# Fitting a nanobody to the strands of a DUF2187 protein

An exposed beta strand is chemically awkward to bind. Its greasy side chains are best covered, but its backbone groups and charged neighbors need new partners once water is displaced. That is the problem on this DUF2187 domain-containing protein from Paenibacillus, where a hydrophobic stretch lies near a histidine, a tryptophan and glutamates.

The target sequence: MYIFKGDVVRTRSGETGEITATWGVARAHAELRQDSDGRAVPIFQTEIVEVIRRGEPAKSKGRRHKA

Our starting nanobody: QVQLQESGGGLEQPGGSLRLSCATSGVGFSIKFRGWYRQAPGKQRELVATFASDGSADYADFVEGRFTISRDNAKNTVYLQMNGLRPEDTAVYYCHARLRSLLTGPIYNYWGQGTQVTVSS

The predicted pose of the binder on its target:
């Protein structure tokens, strides 16, 4: 399961929200803006059990998209 | 039952340095992330740096290599070494921890009270 910035997800612990960044070796980490309080926290991407909704594609021209 | 206590903030000149500390008290948790966020007046709280339990560190792009996160597991303390300080680094810096209860399994996010960093222009 690939996770992209802008995706709305659910974690194993029941948190939901928008992925506002991804980083780490092999995309191990992400930033989750929690629906519950609007605060952004770091998570392991392996905590994500569902992509509720895909985000909009990145608009920056210097960025490469992956299949 | 988990508490985070920040220290080490203060007033510095541009180009100066500060070292922030955050001690974590409490038992019965697996620490997934520990790190620092900051909030300037009129802005949202934003990630500065975080240390993951897999041994890796993540930094916001604005850090530009100037800050280093480290830890002392024996003291349950995380540090932020801040070098090359700029006026735009002026903010309240908050310690954050993401923990899993070892007994019951829930995930918790804890925040410190904040420590002020001021860099004069």
């Amino acid at each position: 399961m690939y996770i992209f910035k802008g995706d709305v997800v659910r974690t194993r612990s029941g948190e939901t929200g928008e992925i506002t960044a991804t980083w780490g070796v092999a995309r191990a980490h992400a930033e989750l803006r929690q629906d519950s309080d609007g605060r952004a926290v770091p998570i392991f991407q392996t905590e994500i059990v569902e992509v509720i909704r895909r985000g909009e594609p990145a608009k920056s021209k210097g960025r490469r998209h992956k299949a | 039952q988990v508490q985070l206590q920040e220290s080490g903030g203060g007033l510095e000149q541009p180009g100066g340095s500060l070292r922030l500390s955050c001690a974590t008290s409490g038992v019965g948790f697996s620490i997934k992330f520990r790190g620092w966020y900051r909030q300037a007046p009129g802005k949202q709280r934003e990630l500065v740096a975080t240390f993951a339990s897999d041994g890796s560190a993540d930094y916001a792009d604005f850090v530009e290599g100037r800050f280093t996160i480290s830890r002392d597991n024996a003291k349950n303390t995380v540090y932020l070494q801040m070098n090359g300080l700029r006026p735009e680094d002026t903010a309240v810096y908050y310690c954050h921890a993401r923990l899993r209860s070892l007994l019951t399994g829930p995930i918790y996010n804890y925040w410190g009270q904040g420590t002020q960093v001021t860099v004069s222009s």

Every structure and binding outcome here is computed, with nothing measured. Numbering runs sequentially along each chain, rather than by an antibody scheme, and mutations always belong to the binder.

At the start, the binder's Phe33 in CDR1 rests against the target's His29, Pro42, Ile43 and Phe44. CDR2 reaches target Trp23 and His29, while Arg98 in CDR3 pairs with target Glu15 and Glu47. This design is our first running best.

## Step 1: A52S and R98K

When A52S and R98K are introduced, the predicted complex is far weaker. Binder Ala52 in CDR2 originally touches target Phe44, and binder Arg98 spans the glutamates while leaning on target Ile43. The variant cannot be placed reliably. Lysine keeps the charge but lacks arginine's broad hydrogen-bonding head, a possible cause, though the serine may contribute. We keep neither.

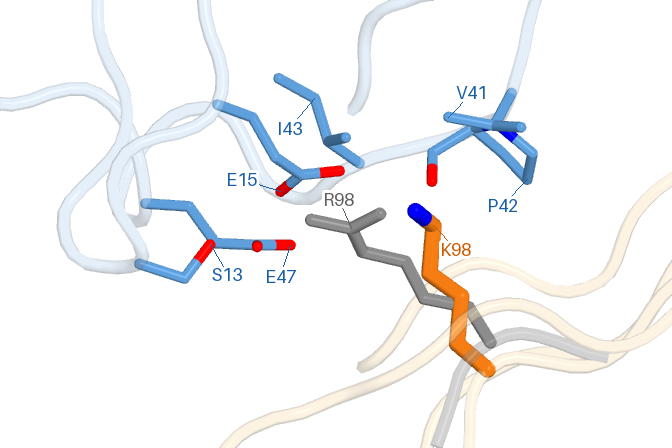
R98K is laid onto the earlier pose, with the old side chain gray, the new one orange, and target residues including Glu15 and Glu47 blue. In every panel, a dashed line is a polar contact in that particular model; the text follows the consensus of the predictions, so the two can differ.

## Step 2: F33H and T50G

Relative to the running best, F33H and T50G make the modelled interaction much weaker. Binder Phe33 and Thr50, in CDR2, both cover target Pro42. A smaller, polar ring and a missing side chain plausibly remove too much of that cover, but no dependable pose emerges to show it. The starting design stays.

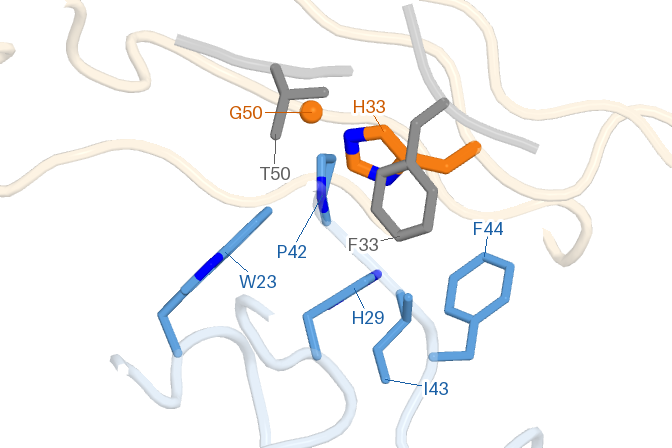
F33H and T50G are shown with target His29, Pro42 and Phe44.

## Step 3: K32L and S53A

K32L and S53A are predicted to make the nanobody a tighter binder. In CDR1, leucine lies against target Phe44 just as lysine does, while CDR2 position 53 only grazes that ring before and after. With the same contacts, the gain may come from giving an aromatic ring less polar neighbors. Both mutations carry forward.

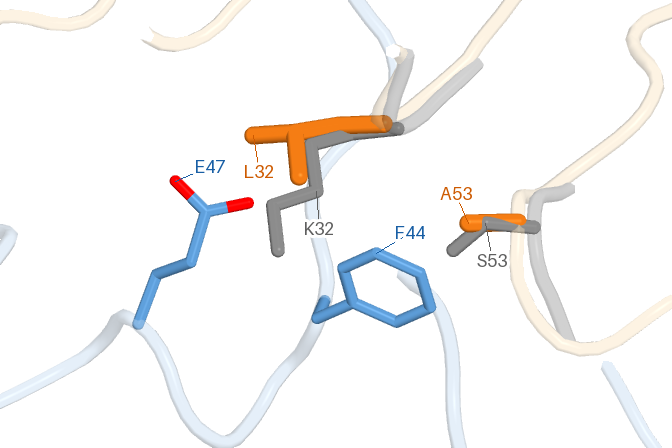
K32L and S53A are shown with target Phe44 and Glu47.

## Step 4: D54E and D58H

With D54E and D58H in CDR2, computed binding improves. Binder Glu54 retains the hydrogen bond to target His29 but leaves target Phe44. Binder His58 stays against target Trp23, giving up the aspartate's contacts with target His29. The binder's Leu47 and Ile107 also lose their packing. A ring may suit tryptophan better than a carboxylate does, but the contacts alone do not explain the gain. This becomes the running best.

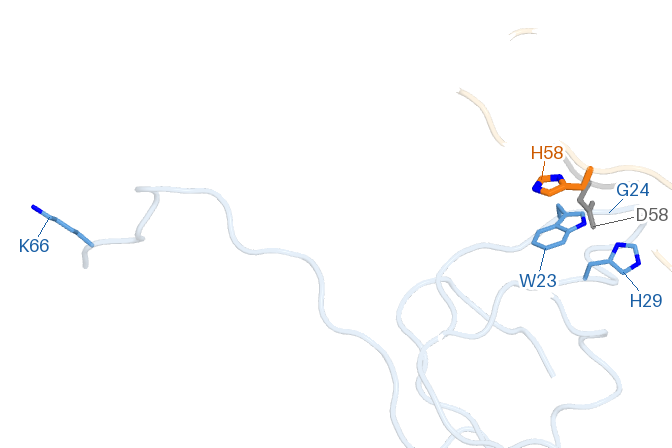
D58H is shown with target Trp23 and His29.

## Step 5: H96E and I107R

For H96E and I107R in CDR3, the predicted effect is strongly unfavorable. Binder His96 sits on target Val41 and Pro42, whereas binder Ile107 merely brushes target Glu47. The variant has no trustworthy pose. Putting a carboxylate against nonpolar side chains could be costly, although we cannot separate that from the arginine's effect. Both are dropped.

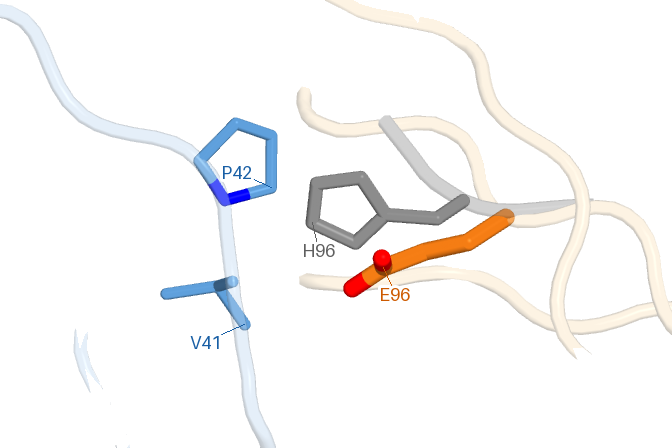
H96E is shown with target Val41 and Pro42.

## Step 6: H96Y and R98K

The variant with H96Y and R98K has far lower predicted affinity than the running best. Binder Tyr96 keeps target Pro42 but loses Val41. Binder Lys98 hydrogen-bonds to the backbone of target Pro42, abandoning the salt bridges, and binder Asn109 loses its hydrogen bond to target Glu15. This suggests that positive charge alone may not hold the acidic patch. We keep neither mutation.

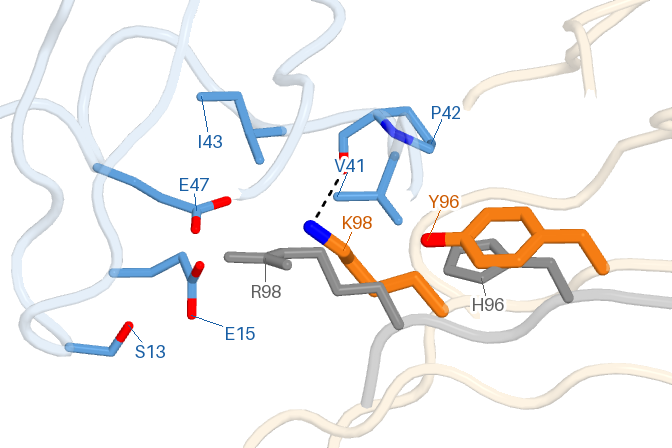
H96Y and R98K are shown with target Glu15, Val41, Pro42 and Glu47.

## Step 7: A52I and R98F

When A52I and R98F go in, the modelled complex is much weaker, and its arrangement is uncertain. Phenylalanine cannot replace binder Arg98's salt bridges, and isoleucine may crowd the spot where binder Ala52 meets target His29 and Phe44. The running best stands.

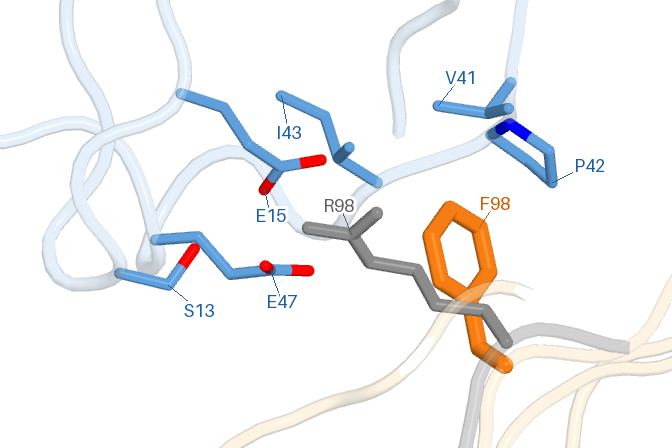
R98F is laid onto the earlier pose beside target Glu15, Ile43 and Glu47.

## Step 8: H58K and R98K

Compared with the running best, H58K and R98K make the predicted interaction far weaker. The binder gives up the ring against target Trp23 and the arginine at the glutamates, and finds no convincing pose. R98K now accompanies a large loss with three different partners, which casts suspicion on it without isolating it. Both lysines are discarded.

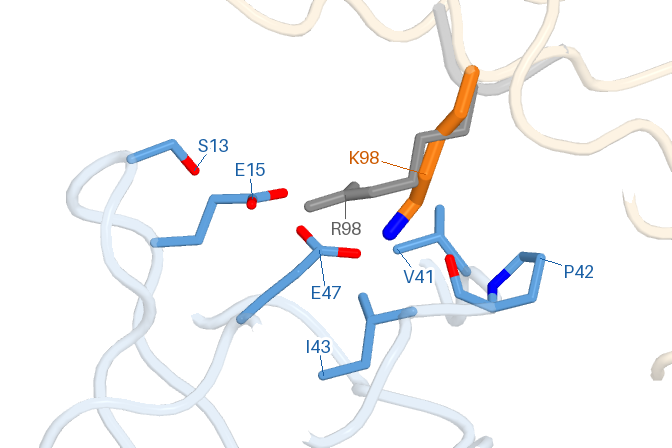
R98K is overlaid on the earlier pose with target Glu15 and Glu47.

## Step 9: L32E and F33H

L32E and F33H are expected to make the nanobody a looser binder. Binder Glu32 still touches target Phe44. Binder His33 retains target Pro42, Ile43 and Phe44, and trades packing against target His29 for a hydrogen bond. Perhaps that bond cannot repay the cost of pulling more polar side chains out of water. Neither carries forward.

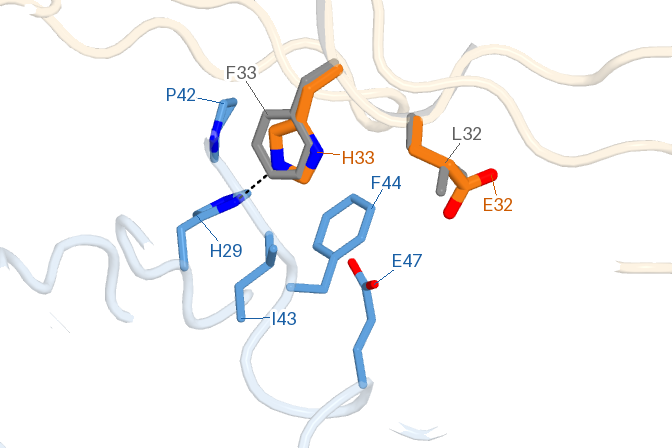
L32E and F33H are shown with target His29, Pro42 and Phe44.

## Step 10: A52I and H58D

With A52I and H58D, predicted binding suffers badly. Binder Asp58 keeps contact with target Trp23 and even adds a hydrogen bond, while binder Ile52 holds target Phe44 but loses His29. Elsewhere, the binder's Tyr37, Glu54 and His96 lose interactions with the target's Ala40 backbone, His29 and Val41, respectively. Added bulk at position 52 may be shifting the whole interface. We keep the running best.

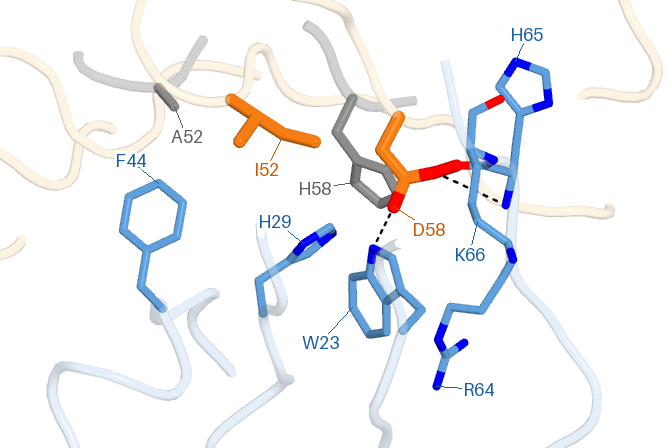
A52I and H58D are shown with target Trp23, His29 and Phe44.

## Step 11: L32F and S56R

For L32F and S56R, the computed effect on binding is unfavorable. Binder Phe32 reaches target Glu47 as well as Phe44, while Arg56 in CDR2 loses the serine's faint touch on target His29. Binder His96 also comes off target Val41, so a local gain may disturb the fit farther away. Both are set aside.

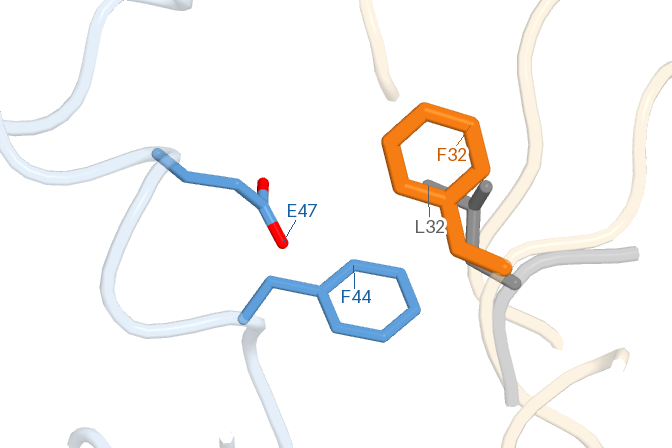
L32F is shown with target Phe44 and Glu47.

## Step 12: F33Y and T50M

The variant with F33Y and T50M has higher predicted affinity than the running best. Binder Tyr33 preserves the phenylalanine's packing and adds hydrogen bonds to target His29 and the backbone of target Ile43 and Phe44. Binder Met50 covers target Pro42, as threonine does, although binder Ala52 loses its packing. Tyrosine plausibly suits this site by covering nonpolar surface while satisfying polar groups. Both mutations join the running best.

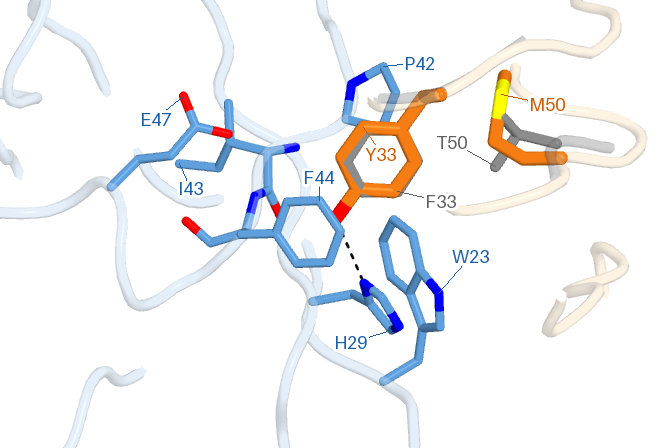
F33Y and T50M are shown with target His29, Pro42, Ile43 and Phe44.

## Step 13: M50T and E54P

When M50T and E54P are introduced, the predicted complex is weaker. Binder Thr50 still meets target Pro42, but binder Pro54 loses the hydrogen bond to target His29 and only skims Phe44. Binder His96 also loses target Val41. The missing bond, a stiffer loop or the smaller threonine could each matter. Neither is retained.

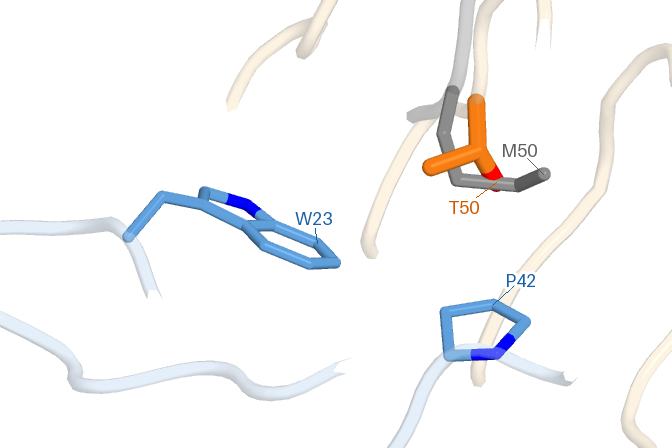
M50T is shown with target Trp23 and Pro42.

## Step 14: S30R and E54D

Relative to the running best, S30R and E54D leave the modelled interaction about as strong. CDR1 position 30 makes no lasting target contact with either side chain. Binder Asp54 keeps the hydrogen bond to target His29, and binder Ser56 adds one. Target Phe44 gains binder Asp54 as a neighbor but loses Leu32. These exchanges may balance, and the running best stays.

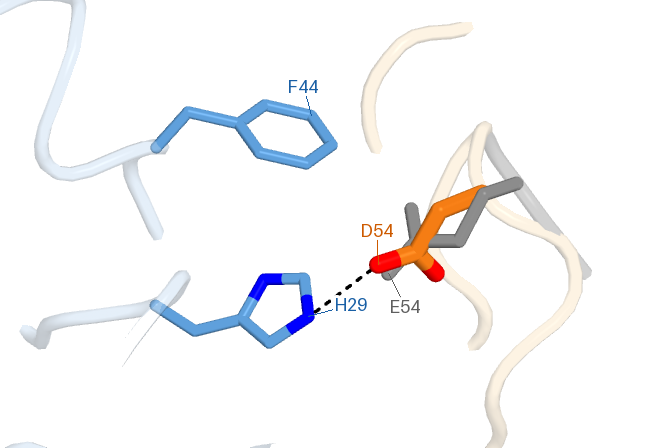
E54D is shown with target His29 and Phe44.

## Step 15: R34M and E54D

R34M and E54D are predicted to make the binder neither appreciably tighter nor looser. CDR1 position 34 has no consistent target partner before or after, and binder Asp54 and Ser56 again hydrogen-bond to target His29. Either acid seems adequate at position 54, hinting that D58H mattered more in step 4. We carry neither mutation forward.

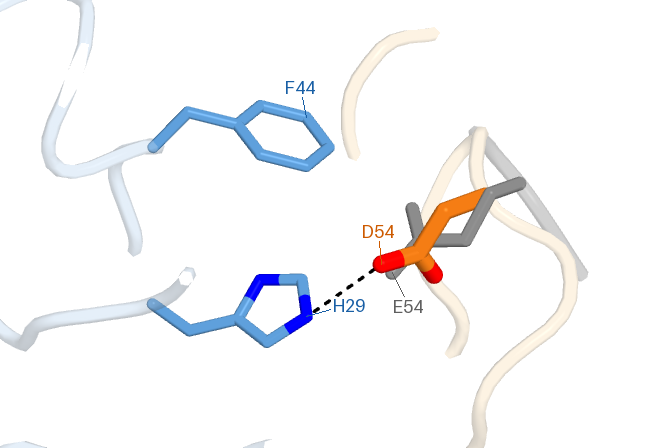
E54D appears beside target His29 and Phe44.

## Step 16: Y33G and S56R

With Y33G and S56R, computed binding suffers severely, and no reliable pose remains. Glycine removes binder Tyr33's ring and hydroxyl, whereas binder Ser56 only brushes target His29. The lost tyrosine is the likelier cause, though S56R also accompanies the loss in step 11. Both are dropped.

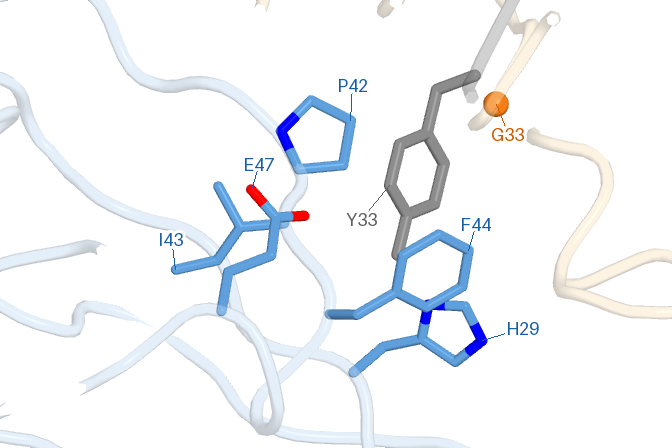
Y33G is shown with target His29, Pro42, Ile43 and Phe44.

## Step 17: Y33V and N109I

For Y33V and N109I, the predicted effect is heavily unfavorable. Valine is probably too short to span binder Tyr33's site, and isoleucine in CDR3 cannot reproduce Asn109's side-chain hydrogen bonding near target Glu15 and Val41. With no settled pose, we can only infer that hydrophobicity is insufficient here. The running best is unchanged.

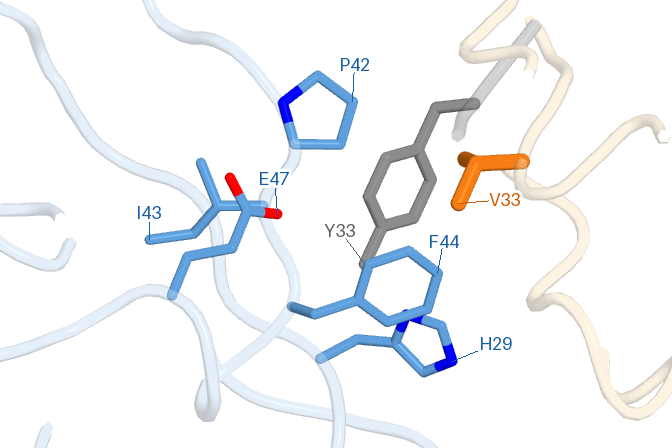
Y33V is shown with target His29, Pro42, Ile43 and Phe44.

## Step 18: H58L and L99A

The variant with H58L and L99A has much lower predicted affinity. Binder Leu58 still lies against target Trp23, and CDR3 position 99 makes no stable target contact in either form. Binder His96 loses target Val41, but the contacts hardly explain so large a drop. Binder Leu99 might support the loop's shape. We keep neither.

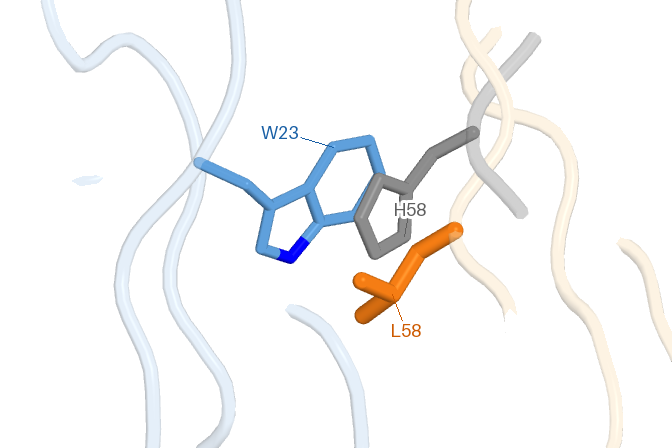
H58L is shown with target Trp23.

## What this target wants

The overall best is the design from step 12, carrying K32L, F33Y, T50M, S53A, D54E and D58H. It is predicted to bind far better than the start, with a confidently modelled interface.

Its sequence: QVQLQESGGGLEQPGGSLRLSCATSGVGFSILYRGWYRQAPGKQRELVAMFAAEGSAHYADFVEGRFTISRDNAKNTVYLQMNGLRPEDTAVYYCHARLRSLLTGPIYNYWGQGTQVTVSS

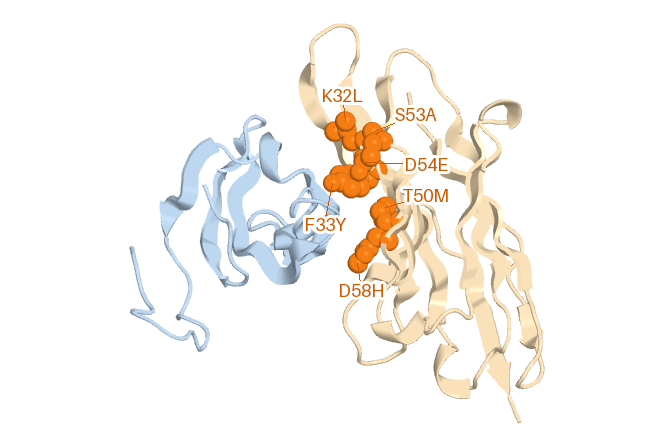
The final complex shows the target in pale blue and the binder in pale orange, with side chains that differ from the start as orange spheres.

The predictions favor an aromatic ring at binder position 33, especially tyrosine, which covers the target's Pro42 to Phe44 and hydrogen-bonds to its backbone and His29. They also favor binder Arg98 at target Glu15 and Glu47, supported by binder Asn109. Binder His96 is best kept on target Val41 and Pro42, since every variant seen to lose that Val41 contact fares worse. Framework Tyr37, never mutated, hydrogen-bonds to target Glu31 and the Ala40 backbone.

Around these, the models prefer the binder's nonpolar Leu32 and Ala53 at target Phe44, Met50 at target Pro42, His58 at target Trp23, and either acid at position 54 for target His29.

They disfavor replacing binder Arg98, shrinking position 33, enlarging position 52, or placing an acid at 32 or 96. Because the mutations come in pairs, each preference is an inference. Together they point to a binder that covers the greasy strand without crowding it and gives the surrounding polar groups well-placed partners.